The site on this Bacillales glycerol dehydratase posed a problem of mixed chemistry. Aliphatic and aromatic side chains lay among lysines, glutamates and the exposed backbone of several loops, so a binder had to cover nonpolar surface without stranding the polar groups beside it. Every structure here was computed, and each outcome describes how binding was predicted to change, with nothing measured.

Target sequence: MNKSSIYITILYNSALPPNQIQEVCAGLEEEGVPFLLQKWDKAGSFIELGKEAASRSPLEVGIGIDQNEDLCVHHDKLKQEEPYLQDKLQNGRTLGKNAARLIKGLPLSL

Starting minibinder, 80 residues: SNMTLKEIVEEFRAVAEELKEELRAQLRKGEISQEEAVRRYKKVHDKYWDMLQEVDEPGKRPYKVQFLNIATQVMLSFMQ

Here is the predicted structure of the unmutated complex.
Amino acid sequence: MNKSSIYITILYNSALPPNQIQEVCAGLEEEGVPFLLQKWDKAGSFIELGKEAASRSPLEVGIGIDQNEDLCVHHDKLKQEEPYLQDKLQNGRTLGKNAARLIKGLPLSL
Amino acid sequence: SNMTLKEIVEEFRAVAEELKEELRAQLRKGEISQEEAVRRYKKVHDKYWDMLQEVDEPGKRPYKVQFLNIATQVMLSFMQ
Repeated sequence: MNKSSIYITILYNSALPPNQIQEVCAGLEEEGVPFLLQKWDKAGSFIELGKEAASRSPLEVGIGIDQNEDLCVHHDKLKQEEPYLQDKLQNGRTLGKNAARLIKGLPLSL
Repeated sequence: SNMTLKEIVEEFRAVAEELKEELRAQLRKGEISQEEAVRRYKKVHDKYWDMLQEVDEPGKRPYKVQFLNIATQVMLSFMQ
């Protein structure tokens, strides 16, 4: 499927197992939000990656996932240390679903 | 002017909704691209965001989050 011009960016540390990253993607897909998945080979915390992902995203929302399996949902306009959501990668499917629901204005899932 | 955080968000919501419907109509007619819709919308978004940032009141974060949620929903609507 051709990508829309409207999406969020996911930046993830290249050392992470791909199957766990796919769970975050599955959460977004369940809610119908397009995304662009990009590796990050440099040092950086999940908060820094989330903010950078947001800055790259037409929706200004991004997800950052670091080598410690921490992740966040961030926005380009929020202060760096104040992301929308943060969690562990083991909860990545729920986080991805909630990222999509957050930007759609729907109640969050637990 | 001397608008409160709440007043700025409420005015933005009304203006953003009106602009959203205009841009969605143009998108449906093929008169503009999604990228152009986002660009035109962001001019209004940035104006109101700057107004919100200038208010010297405590407790801004809930209003910033509310503002950004409105903005993101408008932009997402350009996919549909």

The binder met the target with its second and third helices. Each variant was compared with the parent sequence, meaning the best design up to that point, and only an improvement replaced the parent. Residues belong to the binder unless identified as the target's.

L68M with L76M was predicted to impair binding. In the parent, these helix 3 leucines lay against the target, L68 on its H75, K77 and L78, and L76 on its L59 and K104. The variant could not be placed reliably, so there were no new contacts to interpret.

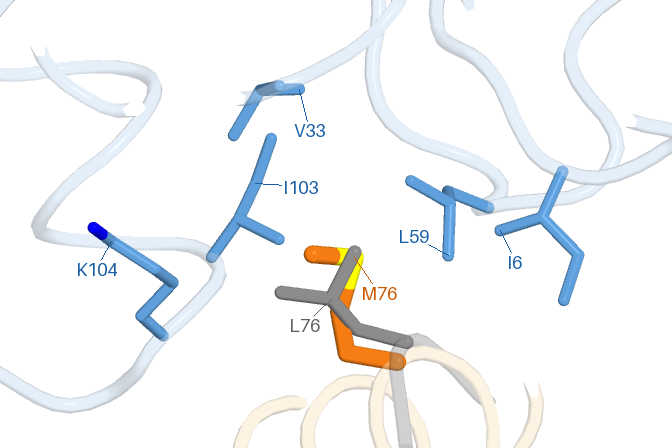
L76M near target L59, I103 and K104, with the old side chain gray, the new one orange and target residues blue. The close-ups each come from a single predicted structure, whose polar contacts are dashed; the text goes by what most predictions agree on, which may be fewer bonds.

N69L was strongly favored by the calculation and entered the parent sequence. The helix 3 asparagine had only grazed target Y84, L102 and I103, whereas leucine settled against Y84 and L102. A nonpolar side chain probably suited this patch better than an amide, which is costly to bury without hydrogen-bond partners.

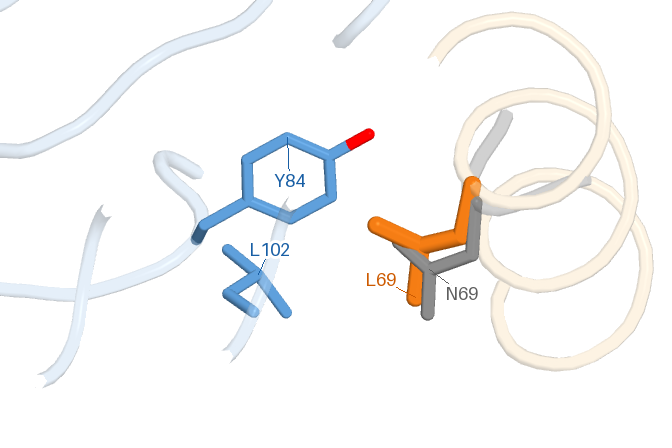
N69L with target Y84 and L102.

Combining R61V and L76D was expected to reduce affinity sharply. R61, in helix 3, had formed a salt bridge with target E82 and hydrogen bonds to the backbone of target E82 and P83, while L76 had covered target L59, I103 and K104. No dependable binding geometry emerged. A carboxylate in largely nonpolar surroundings was a plausible cause, though it was not tested alone.

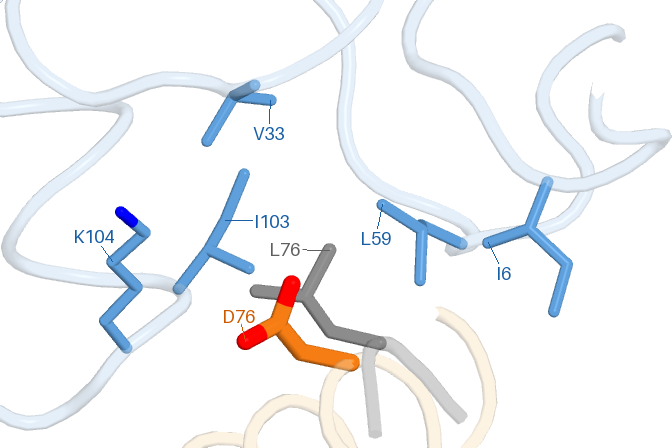
L76D among target I6, V33, L59, I103 and K104.

Q73T with M75T, both in helix 3, was expected to hurt badly. The threonines kept the respective contacts with target K104 and L59, and T73 added hydrogen bonding to the backbone of target I103. On helix 2, however, Q34 lost its bond to the target S5 backbone, and K42 lost its salt bridge with target E60 and approached target K77, a like charge. The binder may have shifted as a whole.

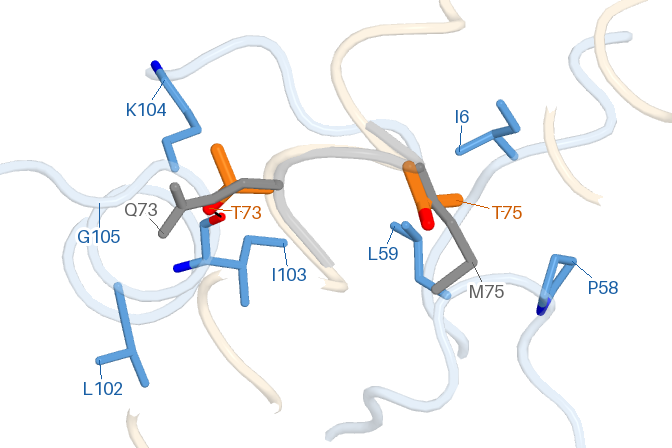
Q73T and M75T near target L59, I103 and K104.

The calculation strongly disfavored Q34L with L69N. Leucine at 34 gave up the glutamine's hydrogen bond to the target S5 backbone and most of its contact with target I6, while asparagine at 69 touched target L102 but let go of target Y84. Undoing N69L could have explained much of the loss, leaving the cost of Q34L uncertain.

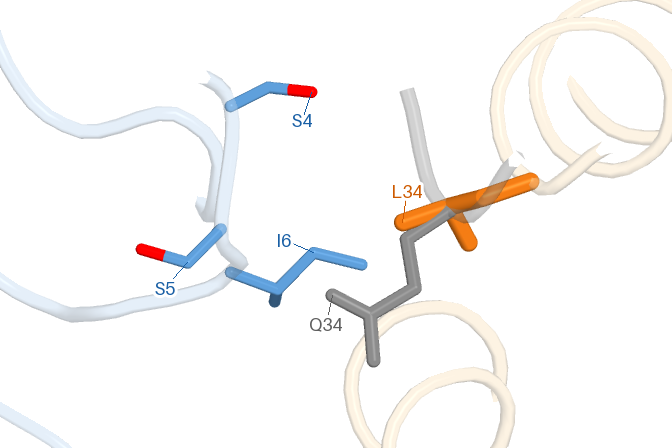
Q34L beside target S4, S5 and I6.

On its own, L69T was predicted to impair binding severely. Where leucine had rested on target Y84 and L102, threonine only skimmed them and their neighbours. Like asparagine, it seemed too polar, and too limited in nonpolar reach, to cover the patch.

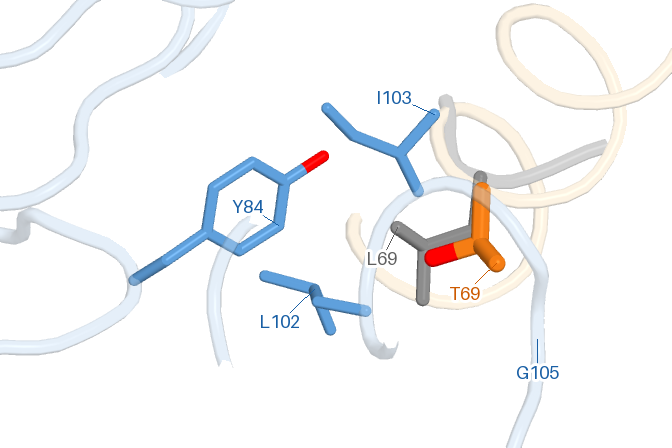
L69T with target Y84, L102, I103 and G105.

E35D left predicted binding about the same. The shorter helix 2 side chain no longer leaned on target S5 but still hydrogen-bonded to it, suggesting that the extra methylene contributed little.

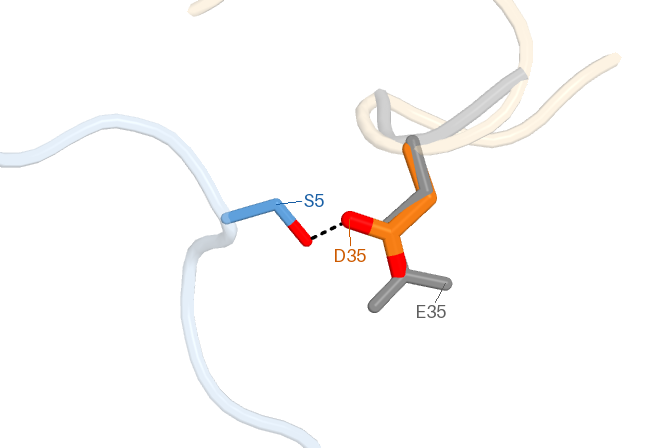
E35D beside target S5.

H45R with K64E was expected to enhance affinity, and both were carried forward. The helix 2 histidine had lain against target K77. Arginine kept that contact despite the like charge and reached target E60 for a salt bridge, while D46 gained one with target K77. Position 64, in helix 3, had no persistent contact before or after, although its charge reversal could have acted at a distance. The credit could not be divided.

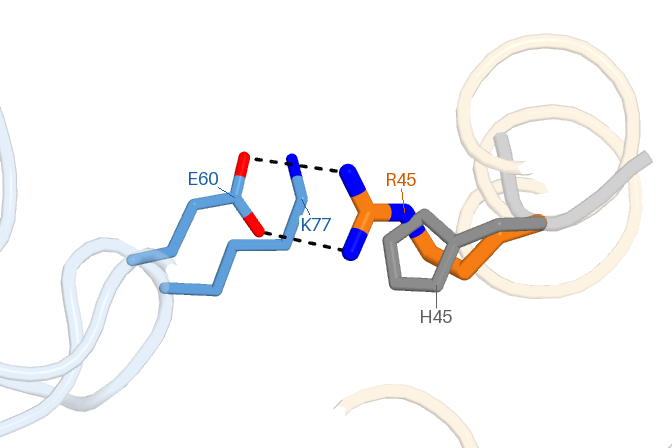
H45R with target E60 and K77.

V65Y with L76M was disfavored by the calculation. Tyrosine, in helix 3, kept the valine's contact with target Y84, reached target L78 and bonded to the backbone of target E82 and P83, while R61 lost its bond to that E82 backbone. Methionine retained target I103 but lost target L59 and K104, and Q73 gained a bond to the target L102 backbone. The losses apparently outweighed the additions, and L76M had now appeared in two poorer variants, though never alone.

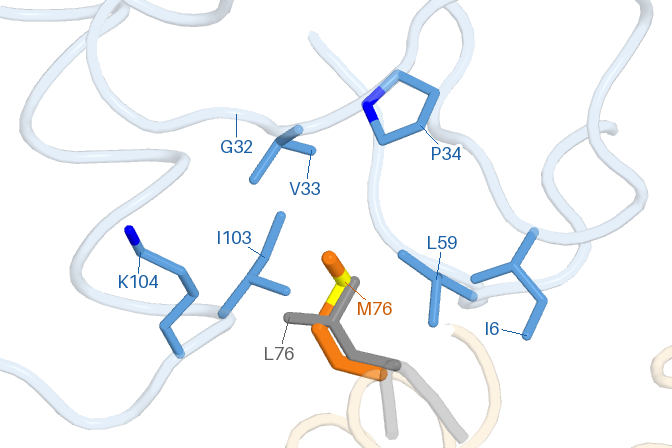
L76M near target P34, L59, I103 and K104.

Together, D46Q and R61P were neutral in the calculation. The salt bridge from position 46 on helix 2 to target K77 became a hydrogen bond, and proline abandoned the arginine's contacts with target E82 and P83. These interactions may have been worth little, as is common when water competes for charged groups.

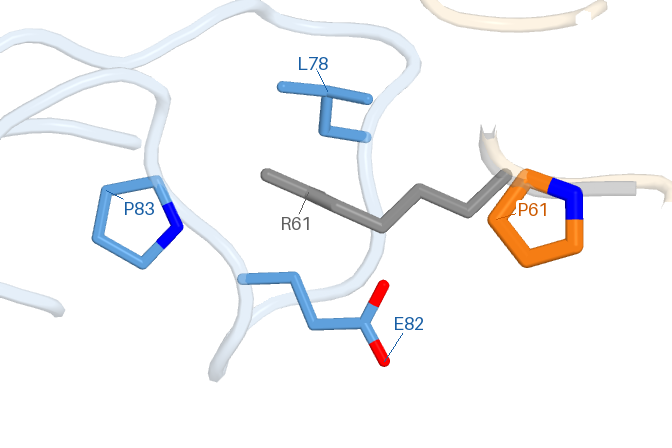
R61P near target L78, E82 and P83.

R61D with M75L was expected neither to help nor to hurt. Aspartate traded the pairing with target E82 for a salt bridge to target K79, leaving like charges close together at target E82. Leucine rested on target L59, which methionine had only brushed in this parent, and V65 lost contact with target Y84. These changes may have cancelled, or each may have been small.

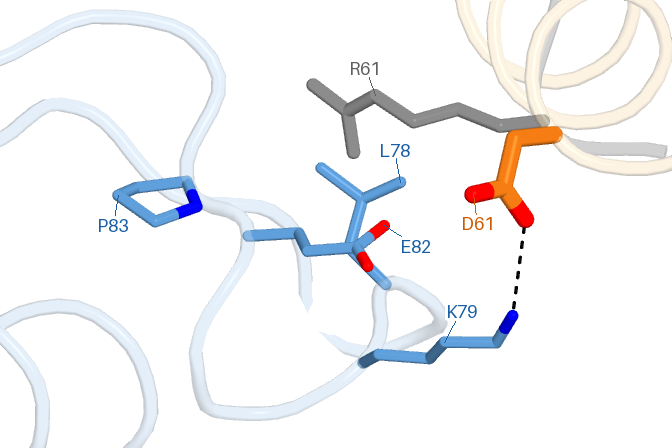
R61D with target L78, K79, E82 and P83.

E35D with L68V was expected to reduce affinity. Aspartate hydrogen-bonded to target S5, which glutamate now scarcely reached. Valine kept the leucine's contacts with target H75 and K77 but exchanged target L78 for Y84. Since E35D had been neutral in an earlier parent, the shorter side chain at 68 was the likelier cause.

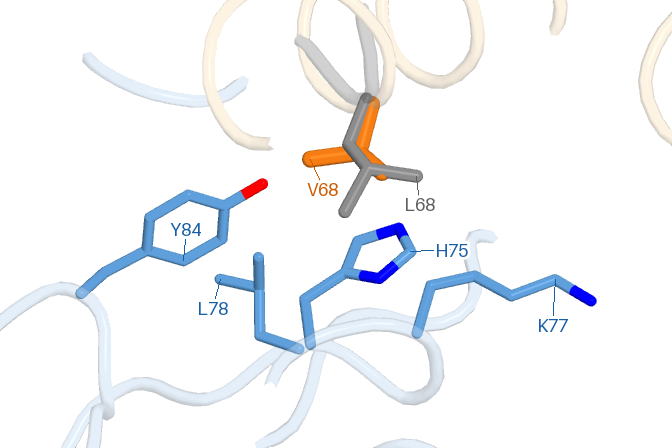
L68V among target H75, K77, L78 and Y84.

Predicted affinity hardly moved with D46S and R61N. Serine dropped the salt bridge to target K77, and asparagine replaced the arginine's network with hydrogen bonding to target E82 alone. Again, neither ion pair appeared essential.

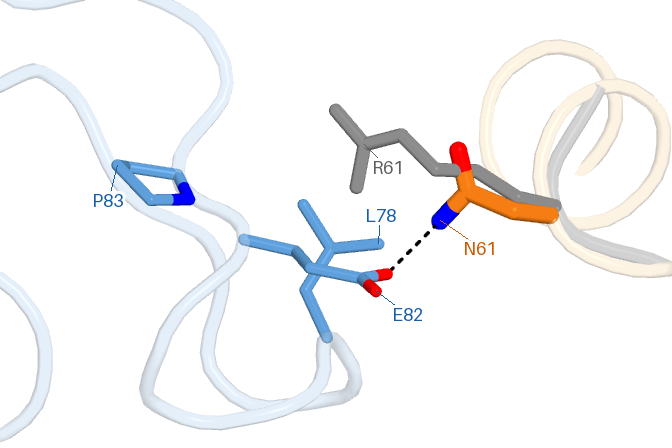
R61N beside target L78, E82 and P83.

The calculation was indifferent to E35T with M75Y. Threonine lost a marginal contact with target S5, while tyrosine, replacing a loosely engaged methionine, lay on target L59 and bonded to the target S5 backbone. The added contacts brought no evident net benefit.

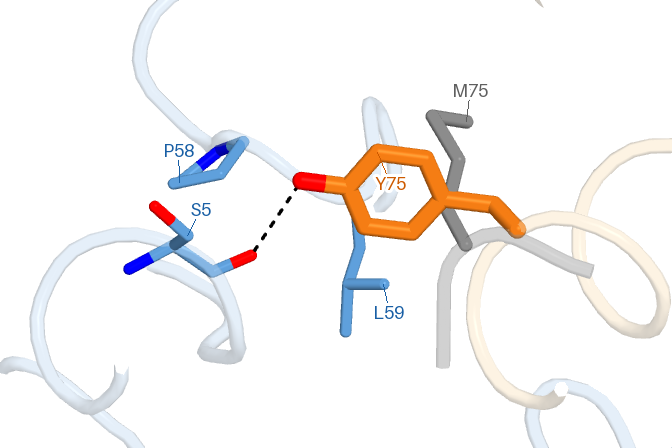
M75Y with target S5, P58 and L59.

Q34E with R45M was predicted to improve binding, and the pair joined the parent sequence. Glutamate preserved the glutamine's contacts with target S5 and I6 and added a hydrogen bond to target S4. Methionine made only glancing contact with target E60 and K77, surrendering the salt bridge but removing a positive charge from beside the lysine. Either change could have been responsible. The gain came even though D46 now sat near target E60, L76 lost target L59, and M79 lost target I6.

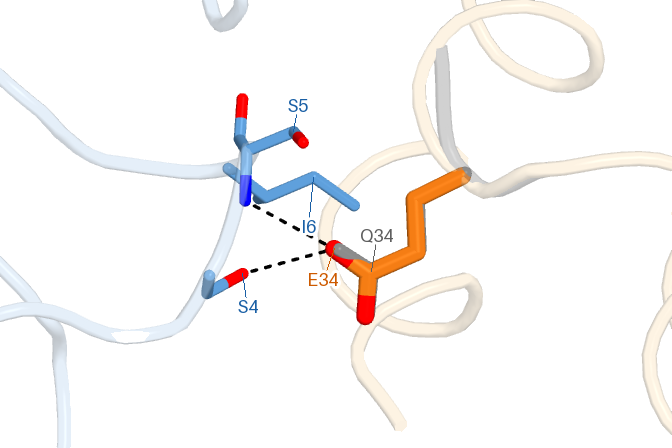
Q34E beside target S4, S5 and I6.

T72P with M79L was heavily disfavored by the calculation. Threonine had touched target L59 and I103, and proline kept only the latter. In the loop beyond helix 3, leucine retained the methionine's contact with target P34 and, along with F78, picked up target I6. The contacts alone did not explain so large a loss, but proline lacks a backbone NH and may have distorted helix 3.

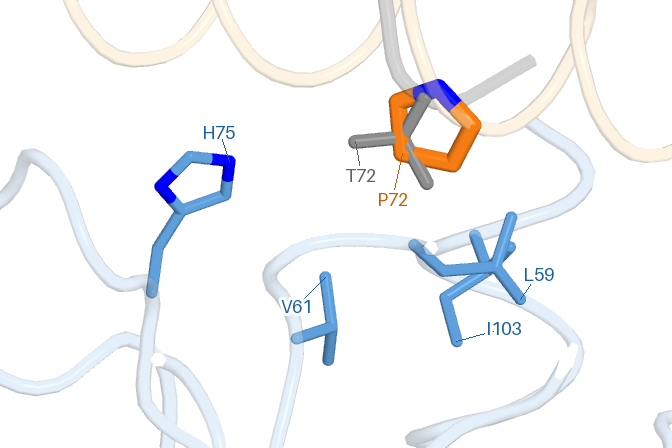
T72P among target L59, V61, H75 and I103.

M45R with P58K was expected to hurt. Replacing the lightly engaged methionine restored both the salt bridge to target E60 and the like-charge approach to target K77, while loop position 58 made no lasting contact in either form. Arginine may have been a mixed blessing even in the earlier favored pair, although losing the proline or adding a lysine could also have mattered.

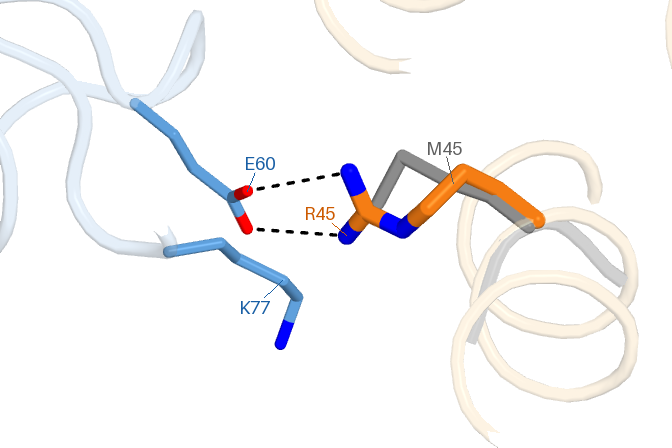
M45R with target E60 and K77.

The best design overall carried Q34E, H45M, K64E and N69L, and was predicted to bind far better than the start.

Final sequence: SNMTLKEIVEEFRAVAEELKEELRAQLRKGEISEEEAVRRYKKVMDKYWDMLQEVDEPGKRPYEVQFLLIATQVMLSFMQ

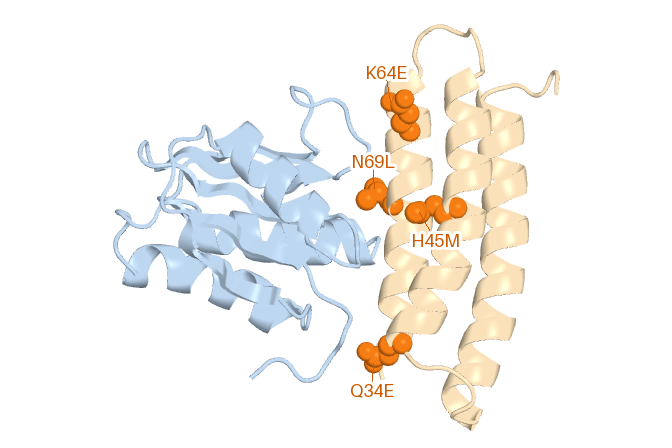
The final complex, with the target pale blue, the binder pale orange and side chains that differ from the start shown as orange spheres.

For this target, the predictions favored a largely nonpolar face on an unbroken helix 3. The clearest preference was for leucine at 69, against target Y84 and L102. Paired substitutions also supported leucine at 68, against target H75, K77 and L78, and at 76, beside target K104, with threonine at 72 lying on target L59 and I103. On helix 2, the favored combination was a glutamate at 34, hydrogen-bonding to target S4 and S5, and an uncharged methionine at 45, with K42 paired to target E60.

Positions 35, 46 and 61 accepted several replacements, and 75 accepted leucine or tyrosine, in variants with little predicted change. The calculation argued against small polar residues at 69 and, less directly, against aspartate or methionine at 76, valine or methionine at 68, proline at 72, and threonines at 73 and 75 together. In general, it favored keeping well-fitted nonpolar contacts over adding salt bridges around them.